# Binder mutations against a gammaproteobacterial antitermination protein

The target was an antitermination protein from Gammaproteobacteria.

Target sequence: MRDIQQVLERWGAWAAADSSGVDWKPIAAGFKGLIPQGIKSKPQCDDDEGIKVDGCVARLRKFKTEEYELVIAHFVIGISLRKIAKKRKCSDGTIRKELQTAMGFINGCLAMLCEP

Starting binder sequence: SRAELEWWLEMLKFGADDPEHLLRVYKYILRKFGRLITFEQRKEIARLFGRSEEKYVREFIEFSKKYLPGFSEEEAEELLREYRRAKREVERQ

Predicted complex (target, then binder):
């Protein structure tokens, strides 16, 4: 079983590199002034993995909108958890717990898709 | 290859409740398999948008216009008809 943190980091880099069709603007607007400057080369997953993870993240969007936004803000846009916590006016620990919950959901979806 | 295209079409169905996911995958399909995807397959994709607002299927049609040579207004109208049929089916449930 792969480390879900690493999976989402590679997916996030993949999603961030793709300027096609996907509109992160509504989420990015919620974090105006917190978006990192500069471009760093980050390891990306391949397209097959990227689409699979993207579908799992899409399922999160339907049921847990704030967790979905957290995943996008952190892994795709690159905003630190501390800055997200400040924007939401909650503790860093609260945000880390929410992220772990979202990651568990996504990991469970991936396990269902990847079963032989 | 055609087998790869079919795998990506199955992945569309998995995330079909999120129309932005549908648009992301469709753009990758057009980029990688635009010469292989059939109109029948594009009609299937239009039907998947039936769970969502019409603005999303119109964006899907705009992608087709932009990236598929020979895409016609007749095809655009048929894709909209397929969407609306699917949307009525969803609303009846």
């Amino acid at each position: 079983m792969r480390d879900i943190q690493q999976v989402l980091e590679r997916w996030g880099a993949w999603a961030a590199a793709d300027s096609s069709g996907v509109d992160w603007k509504p989420i990015a607007a919620g974090f105006k002034g917190l978006i990192p400057q500069g471009i760093k080369s980050k390891p990306q997953c391949d397209d097959d993995e990227g689409i699979k993870v993207d579908g799992c993240v899409a399922r999160l969007r339907k049921f847990k909108t704030e967790e979905y936004e957290l995943v996008i803000a952190h892994f795709v846009i690159g905003i630190s958890l501390r800055k997200i916590a400040k924007k939401r006016k909650c503790s860093d620990g609260t945000i880390r717990k929410e992220l772990q919950t979202a990651m568990g959901f996504i990991n469970g979806c991936l396990a269902m898709l990847c079963e032989p | 290859s055609r087998a790869e295209l079919e795998w990506w079409l199955e992945m569309l169905k998995f995330g079909a409740d999120d129309p932005e996911h549908l648009l992301r995958v469709y753009k990758y399909i057009l980029r990688k398999f635009g010469r292989l995807i059939t109109f029948e397959q594009r009609k299937e994709i239009a039907r998947l948008f039936g769970r969502s607002e019409e603005k999303y299927v119109r964006e899907f049609i705009e992608f087709s216009k932009k990236y598929l040579p020979g895409f016609s207004e007749e095809e655009a109208e048929e894709l909209l008809r397929e969407y609306r049929r699917a949307k009525r089916e969803v609303e009846r449930q």

All structures and binding outcomes here were computed, not measured.

## The loop and its flanking helices

The first trial made Asp17→Tyr + Lys27→Glu in the binder. Asp17, in the loop after helix 1, formed a salt bridge with target Lys62, while Lys27 in helix 2 only grazed target Ser20. For this variant, predicted association was disfavored relative to the starting design, which remained the current lead. Tyr17 lay against target Arg59 and Lys62 without the salt bridge, and Glu27 brushed target Ser19. The lost charge pair may explain the decline, but neither mutation was tested alone.

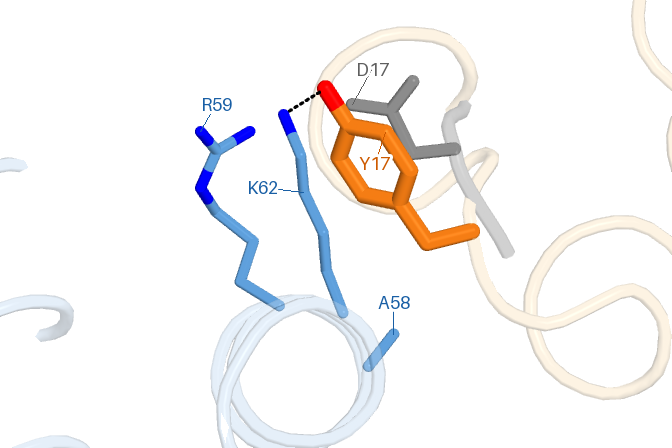
Asp17→Tyr, with the old side chain in gray, the new one in orange and target Ala58, Arg59 and Lys62 in blue. In every panel, a dashed line is a polar contact in that particular model; the text counts only contacts that most of the models share.

Tyr28→Arg replaced a helix 2 ring that rested on target Trp14 and Asp18 and hydrogen-bonded to the latter. With this mutation, the binder was predicted to rank far above the starting design, and it became the current lead. Arg28 kept that packing, hydrogen-bonded to the backbone of target Trp14 and formed salt bridges with target Asp18 and Asp47. Arginine probably suited the site because it can lie against an aromatic ring while offering positive charge to nearby acids.

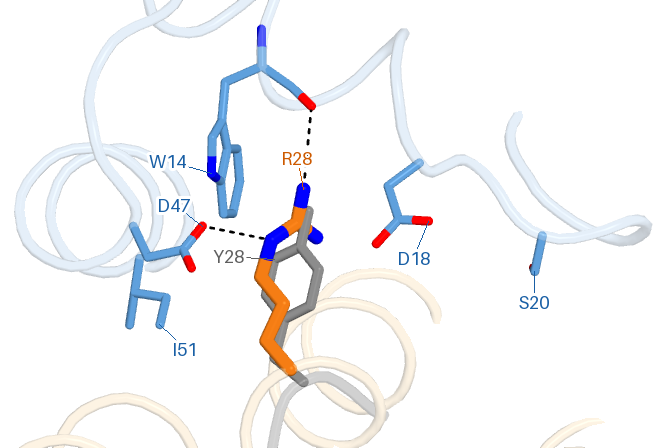
Tyr28→Arg with target Trp14, Asp18 and Asp47.

Next came Phe14→Arg + Lys27→His. Phe14, in helix 1, nestled against target Gly55, Cys56, Arg59, Cys109 and Leu113, while Lys27 now hydrogen-bonded to the backbone of target Asp18. Modelled engagement of the target waned. Arg14 retained packing only with target Leu113 and sat near the like charge of target Arg59, while His27 touched target Ser20. Charge in a largely nonpolar patch was the likelier problem, although the trial did not isolate it.

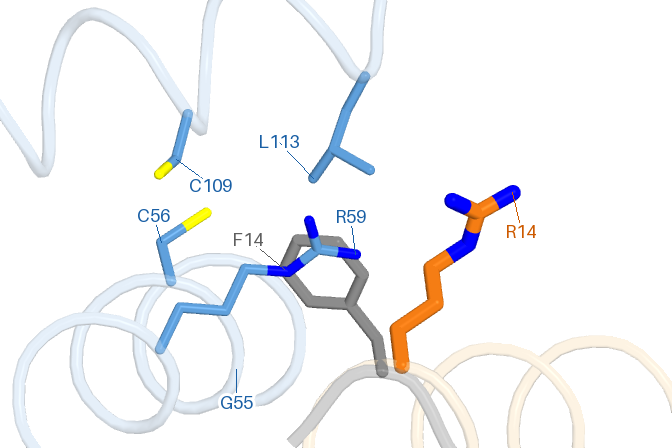
Phe14→Arg with target Gly55, Cys56, Arg59, Cys109 and Leu113.

Arg31→Lys altered a helix 2 residue that formed a salt bridge with target Asp18. Once it was introduced, the binder was predicted to be neither tighter nor weaker, and the mutation was not kept. Lys31 preserved the bridge, although binder Arg28 lost its own to the same aspartate. Either positive side chain seemed adequate at position 31.

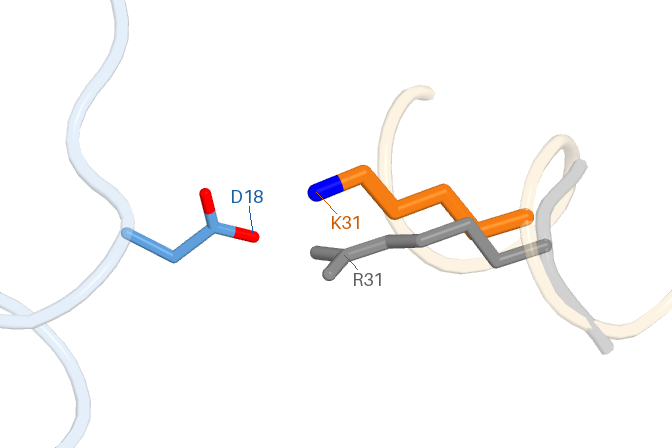
Arg31→Lys with target Asp18.

Asp18→Ile changed the binder's own Asp18, a loop residue that touched target Ala58, formed a salt bridge with target Arg61 and hydrogen-bonded to target Tyr68. Predicted association was strongly disfavored relative to the current lead. Ile18 still met target Ala58 and Arg61 but made neither polar interaction. Isoleucine branches right beside the backbone, which may have fitted this loop poorly.

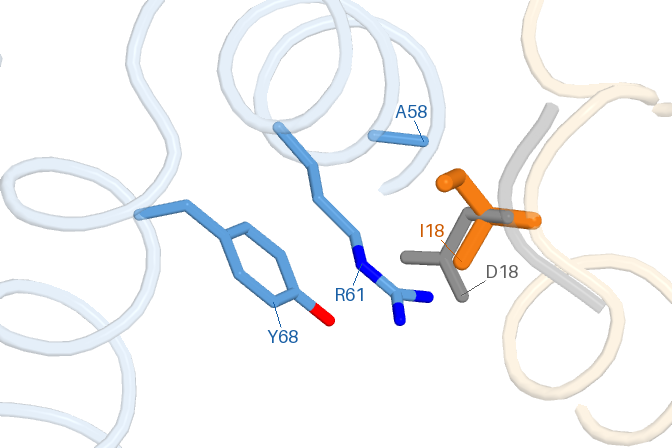
Binder Asp18→Ile with target Ala58, Arg61 and Tyr68.

His21→Phe replaced a helix 2 residue that hydrogen-bonded to target Asp54 and sat against it and target Ala58. With this mutation, the binder was predicted to rank far below the current lead. No reliable bound arrangement emerged, so new contacts could not be assigned. Phenylalanine is larger and its ring lacks hydrogen-bonding groups, so both shape and polarity may have mattered.

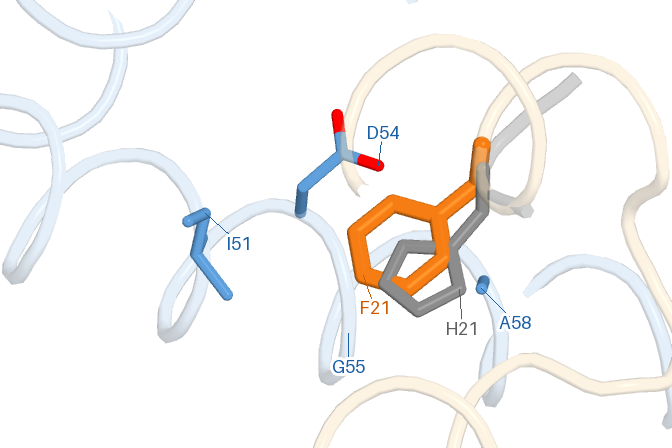
His21→Phe, laid onto the earlier design's pose, with target Ile51, Asp54, Gly55 and Ala58.

Arg28→Gln removed the arginine that spanned target Trp14, Asp18 and Asp47. Computed engagement fell sharply. Gln28 made only a hydrogen bond to target Asp18, and a new salt bridge from binder Lys32 to target Asp47 did not compensate. Like the tyrosine comparison, this suggested that position 28 benefited from reach and positive charge together.

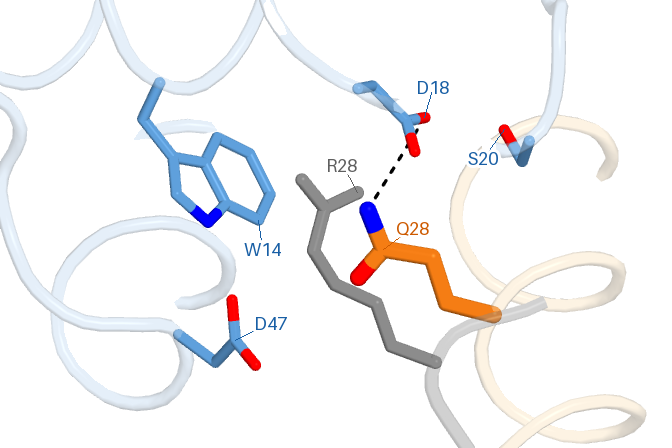
Arg28→Gln with target Trp14, Asp18 and Asp47.

Asp18→Leu returned to the binder loop residue facing target Ala58, Arg61 and Tyr68. The binder became neither tighter nor weaker in the prediction, and the current lead kept aspartate. Leu18 packed against the same target residues. The salt bridge therefore appeared replaceable, and leucine, branching farther from the backbone, may have fitted where isoleucine did not.

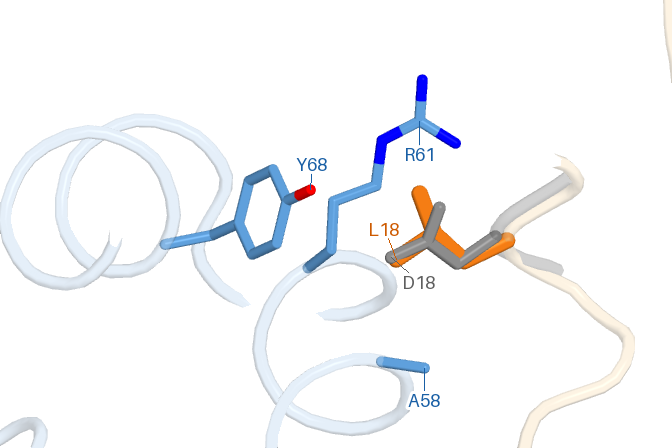
Binder Asp18→Leu with target Ala58, Arg61 and Tyr68.

## Helix 4 and the faces of helices 1 and 2

Glu59→Asp shortened a binder side chain in helix 4 that had no lasting contact with the target. Predicted association was on par with the current lead, which stayed in place. Asp59 also made no consistent contact, which probably explains the indifference.

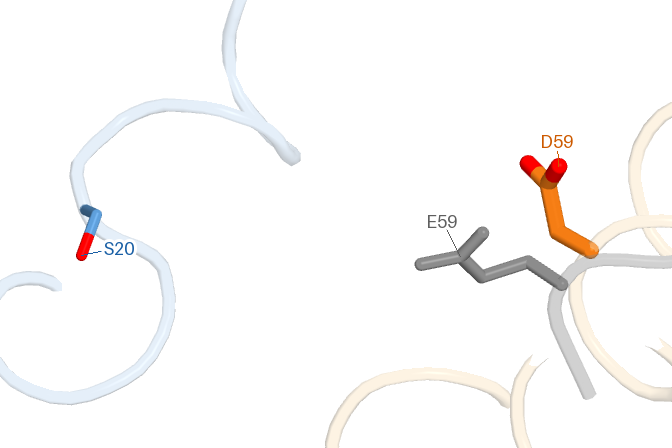
Glu59→Asp with target Ser20.

Phe14→Ile + Arg28→Tyr changed both the ring beside target Cys56 and Leu113 and the arginine bridging target Asp18 and Asp47. With this pair, the binder was expected to rank far below the current lead. It could not be placed on the target with confidence. Tyrosine at position 28 had already compared poorly with arginine, so the effect of isoleucine remained unknown.

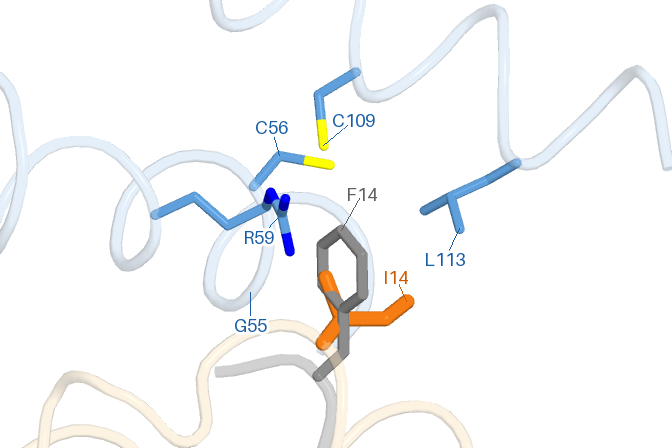
Phe14→Ile with target Gly55, Cys56, Arg59, Cys109 and Leu113.

Arg24→Glu reversed the charge of a helix 2 residue that leaned on target Trp24 and formed a salt bridge with target Asp54. Predicted engagement dropped steeply. The modelled complex was too uncertain to show contacts, but glutamate would plausibly be repelled by the aspartate that arginine had attracted.

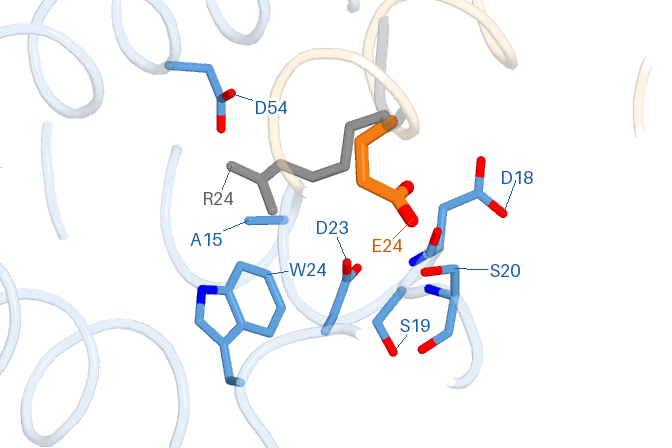
Arg24→Glu, laid onto the earlier design's pose, with target Asp18, Asp23, Trp24 and Asp54.

Lys27→His + Glu59→Arg replaced the lysine bonded to the backbone of target Asp18 and the unengaged glutamate of helix 4. Once both were introduced, the binder was predicted to bind more tightly, and it became the current lead. His27 rested on target Ser20, and binder Arg59 skimmed target Ser20, Gly21 and Val22. Binder Glu20 and Leu23 also gained contact with target Val22. Broader coverage of this target loop may have helped, as may a more positive charge, but neither mutation could be credited alone.

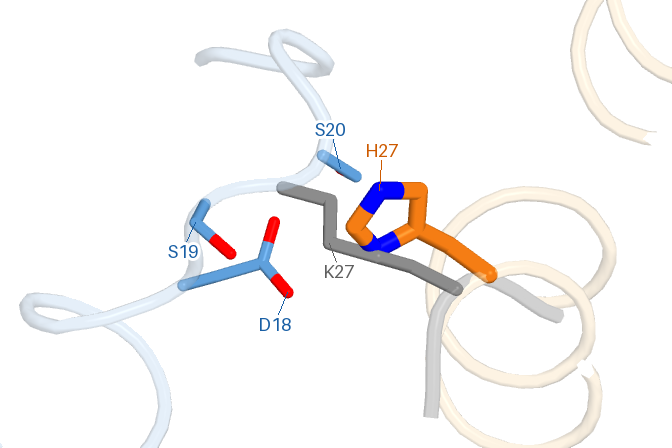
Lys27→His with target Asp18, Ser19 and Ser20.

Phe14→Arg + Glu20→Phe followed. Phe14 lay against target Gly55, Cys56, Arg59 and Leu113, while Glu20 in helix 2 touched target Val22 and paired with target Arg61. Computed association was disfavored relative to the current lead. Arg14 held only target Leu113, and Phe20 kept target Val22 but lost the salt bridge. Either loss could have contributed, though both trials containing Arg14 showed reduced packing there.

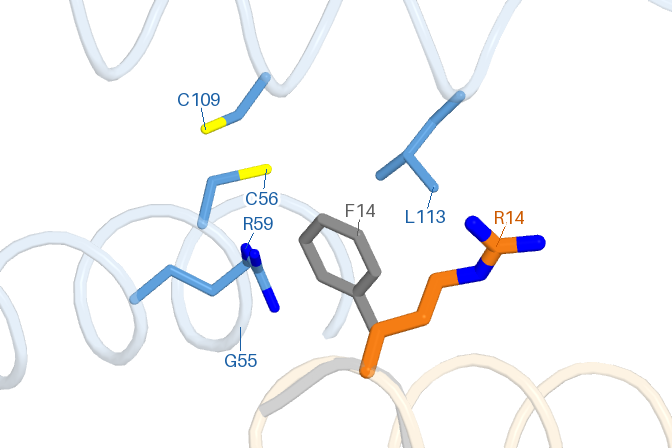
Phe14→Arg with target Gly55, Cys56, Arg59, Cys109 and Leu113.

His21→Asn put a smaller polar residue where histidine met target Asp54 and Ala58. With it, the binder was predicted to rank far below the current lead. Asn21 kept the hydrogen bond to target Asp54 and the contact with Ala58, but no longer packed against the aspartate. Taken with the phenylalanine result, this suggested that the site required histidine's particular combination of shape and polarity.

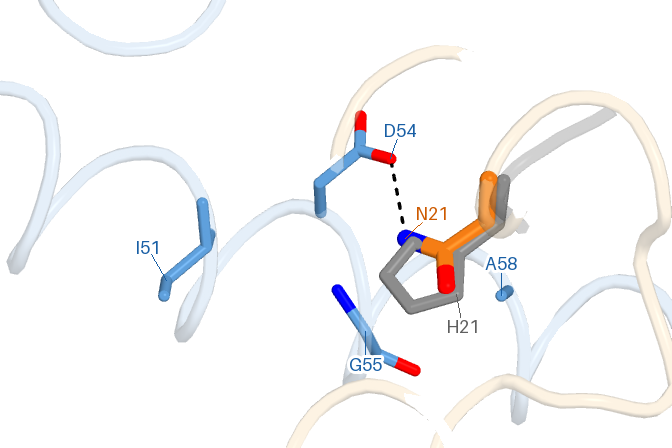
His21→Asn with target Ile51, Asp54, Gly55 and Ala58.

Phe63→Tyr added a hydroxyl to a helix 4 ring that touched target Ser20. Modelled engagement weakened. Tyr63 had no persistent target contact, binder Glu20 lost target Val22 and Arg61, and binder Trp7 lost target Lys52. Other contacts formed, so the hydroxyl may have shifted how the binder sat overall.

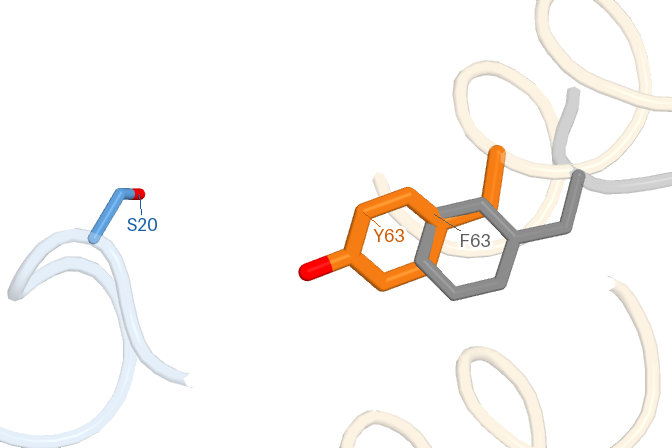
Phe63→Tyr with target Ser20.

## Helix 1 and the charged contacts

Phe14→Tyr added the same group to the ring facing target Gly55, Cys56, Arg59 and Leu113. Predicted binding became neither tighter nor weaker, and phenylalanine was retained. Tyr14 preserved the packing, though a backbone hydrogen bond with target Arg59 disappeared. The aromatic ring seemed to be what mattered.

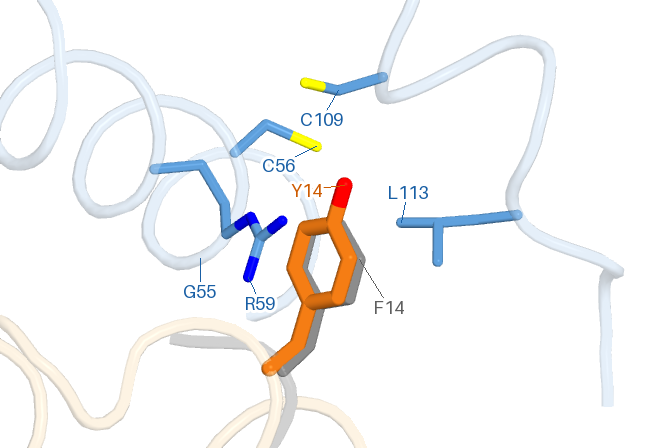
Phe14→Tyr with target Gly55, Cys56, Arg59, Cys109 and Leu113.

Glu4→Arg changed a helix 1 residue that sat against the similarly charged target Asp48. For the binder carrying it, predicted association was favored, and this variant became the current lead. Arg4 formed a salt bridge with target Asp48, so the gain probably came from turning repulsion into attraction.

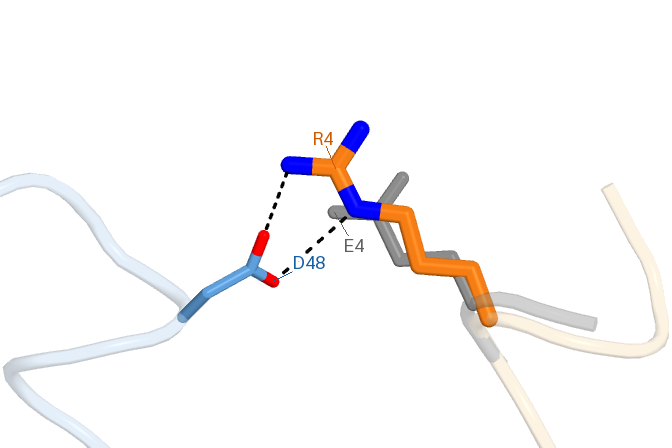
Glu4→Arg with target Asp48.

Arg24→Leu replaced a side chain that now touched target Asp18, Val22 and Trp24 while bridging to target Asp54. With leucine, the binder was expected to rank below the current lead. Leu24 packed against target Trp14, Ser20 and Val22, but the bridge was gone, as were those from binder Glu20 to target Arg61 and binder Arg28 to target Asp18. Nonpolar contact apparently could not make up for positive charge here.

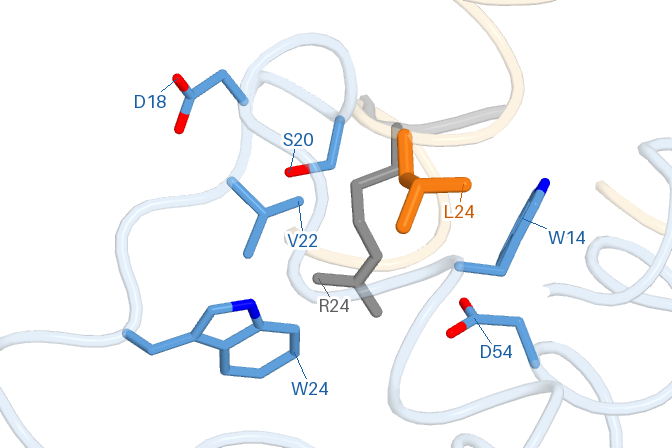
Arg24→Leu with target Trp14, Ser20, Val22, Trp24 and Asp54.

Arg4→Thr + Asp18→Arg changed the binder's salt bridge partners for target Asp48 and Arg61, respectively. Predicted engagement waned, and the current lead stood. Thr4 scarcely reached target Asp48, while Arg18 kept its packing but put positive charge beside target Arg61, which also lost its bridge to binder Glu20. Lost attraction and added repulsion may both have contributed.

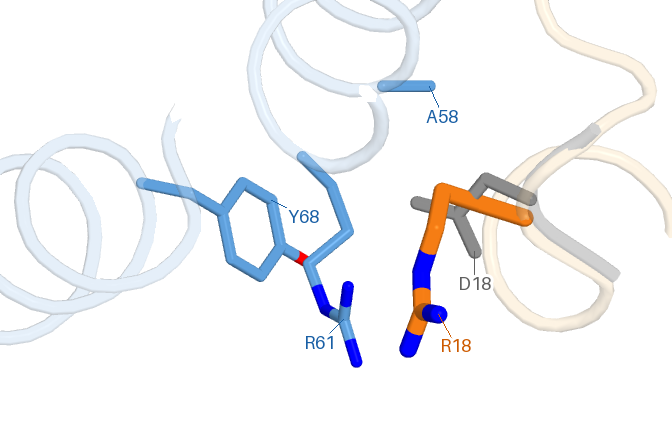
Binder Asp18→Arg with target Ala58, Arg61 and Tyr68.

## The interface as a whole

The best design carried Glu4→Arg + Lys27→His + Tyr28→Arg + Glu59→Arg. It was predicted to rank far above the starting binder, and its interface was modelled with confidence.

Final binder sequence: SRARLEWWLEMLKFGADDPEHLLRVYHRILRKFGRLITFEQRKEIARLFGRSEEKYVRRFIEFSKKYLPGFSEEEAEELLREYRRAKREVERQ

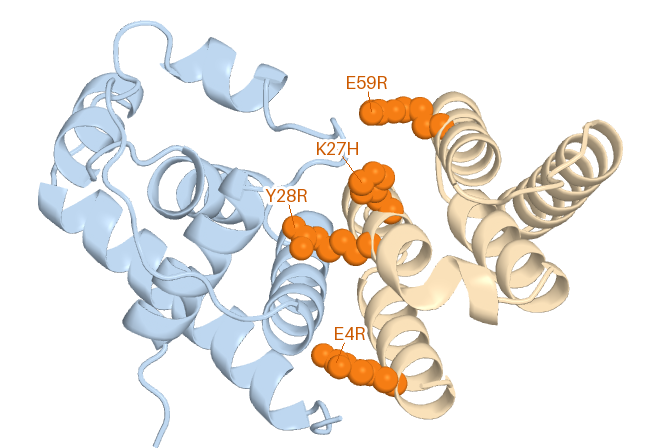
The final complex, with the target in pale blue, the binder in pale orange and side chains that differ from the start as orange spheres.

The predictions favored positive binder side chains opposite the target's aspartates: Arg28 for target Asp18 and Asp47, Arg24 for Asp54, Arg4 for Asp48, and arginine or lysine at position 31 for Asp18. They also favored histidine at binder position 21, against target Asp54, and phenylalanine or tyrosine at 14, against the patch around target Cys56 and Leu113. Binder Trp7, Trp8, Met11 and Val25 supplied further packing around target Ile51 and Lys52 but were never varied.

Along target Ser20 to Val22, the predictions preferred binder His27 and Arg59 as a pair, and phenylalanine over tyrosine at 63. Acidic binder residues at 17, 18 and 20 complemented target Arg61 and Lys62, although leucine served about as well at 18. The predictions argued against removing the positive charge at binder position 24 or 28, replacing His21 or placing isoleucine at 18. Less certainly, since the evidence came from paired mutations, they disfavored arginine at 14 or 18, beside the target's own arginines.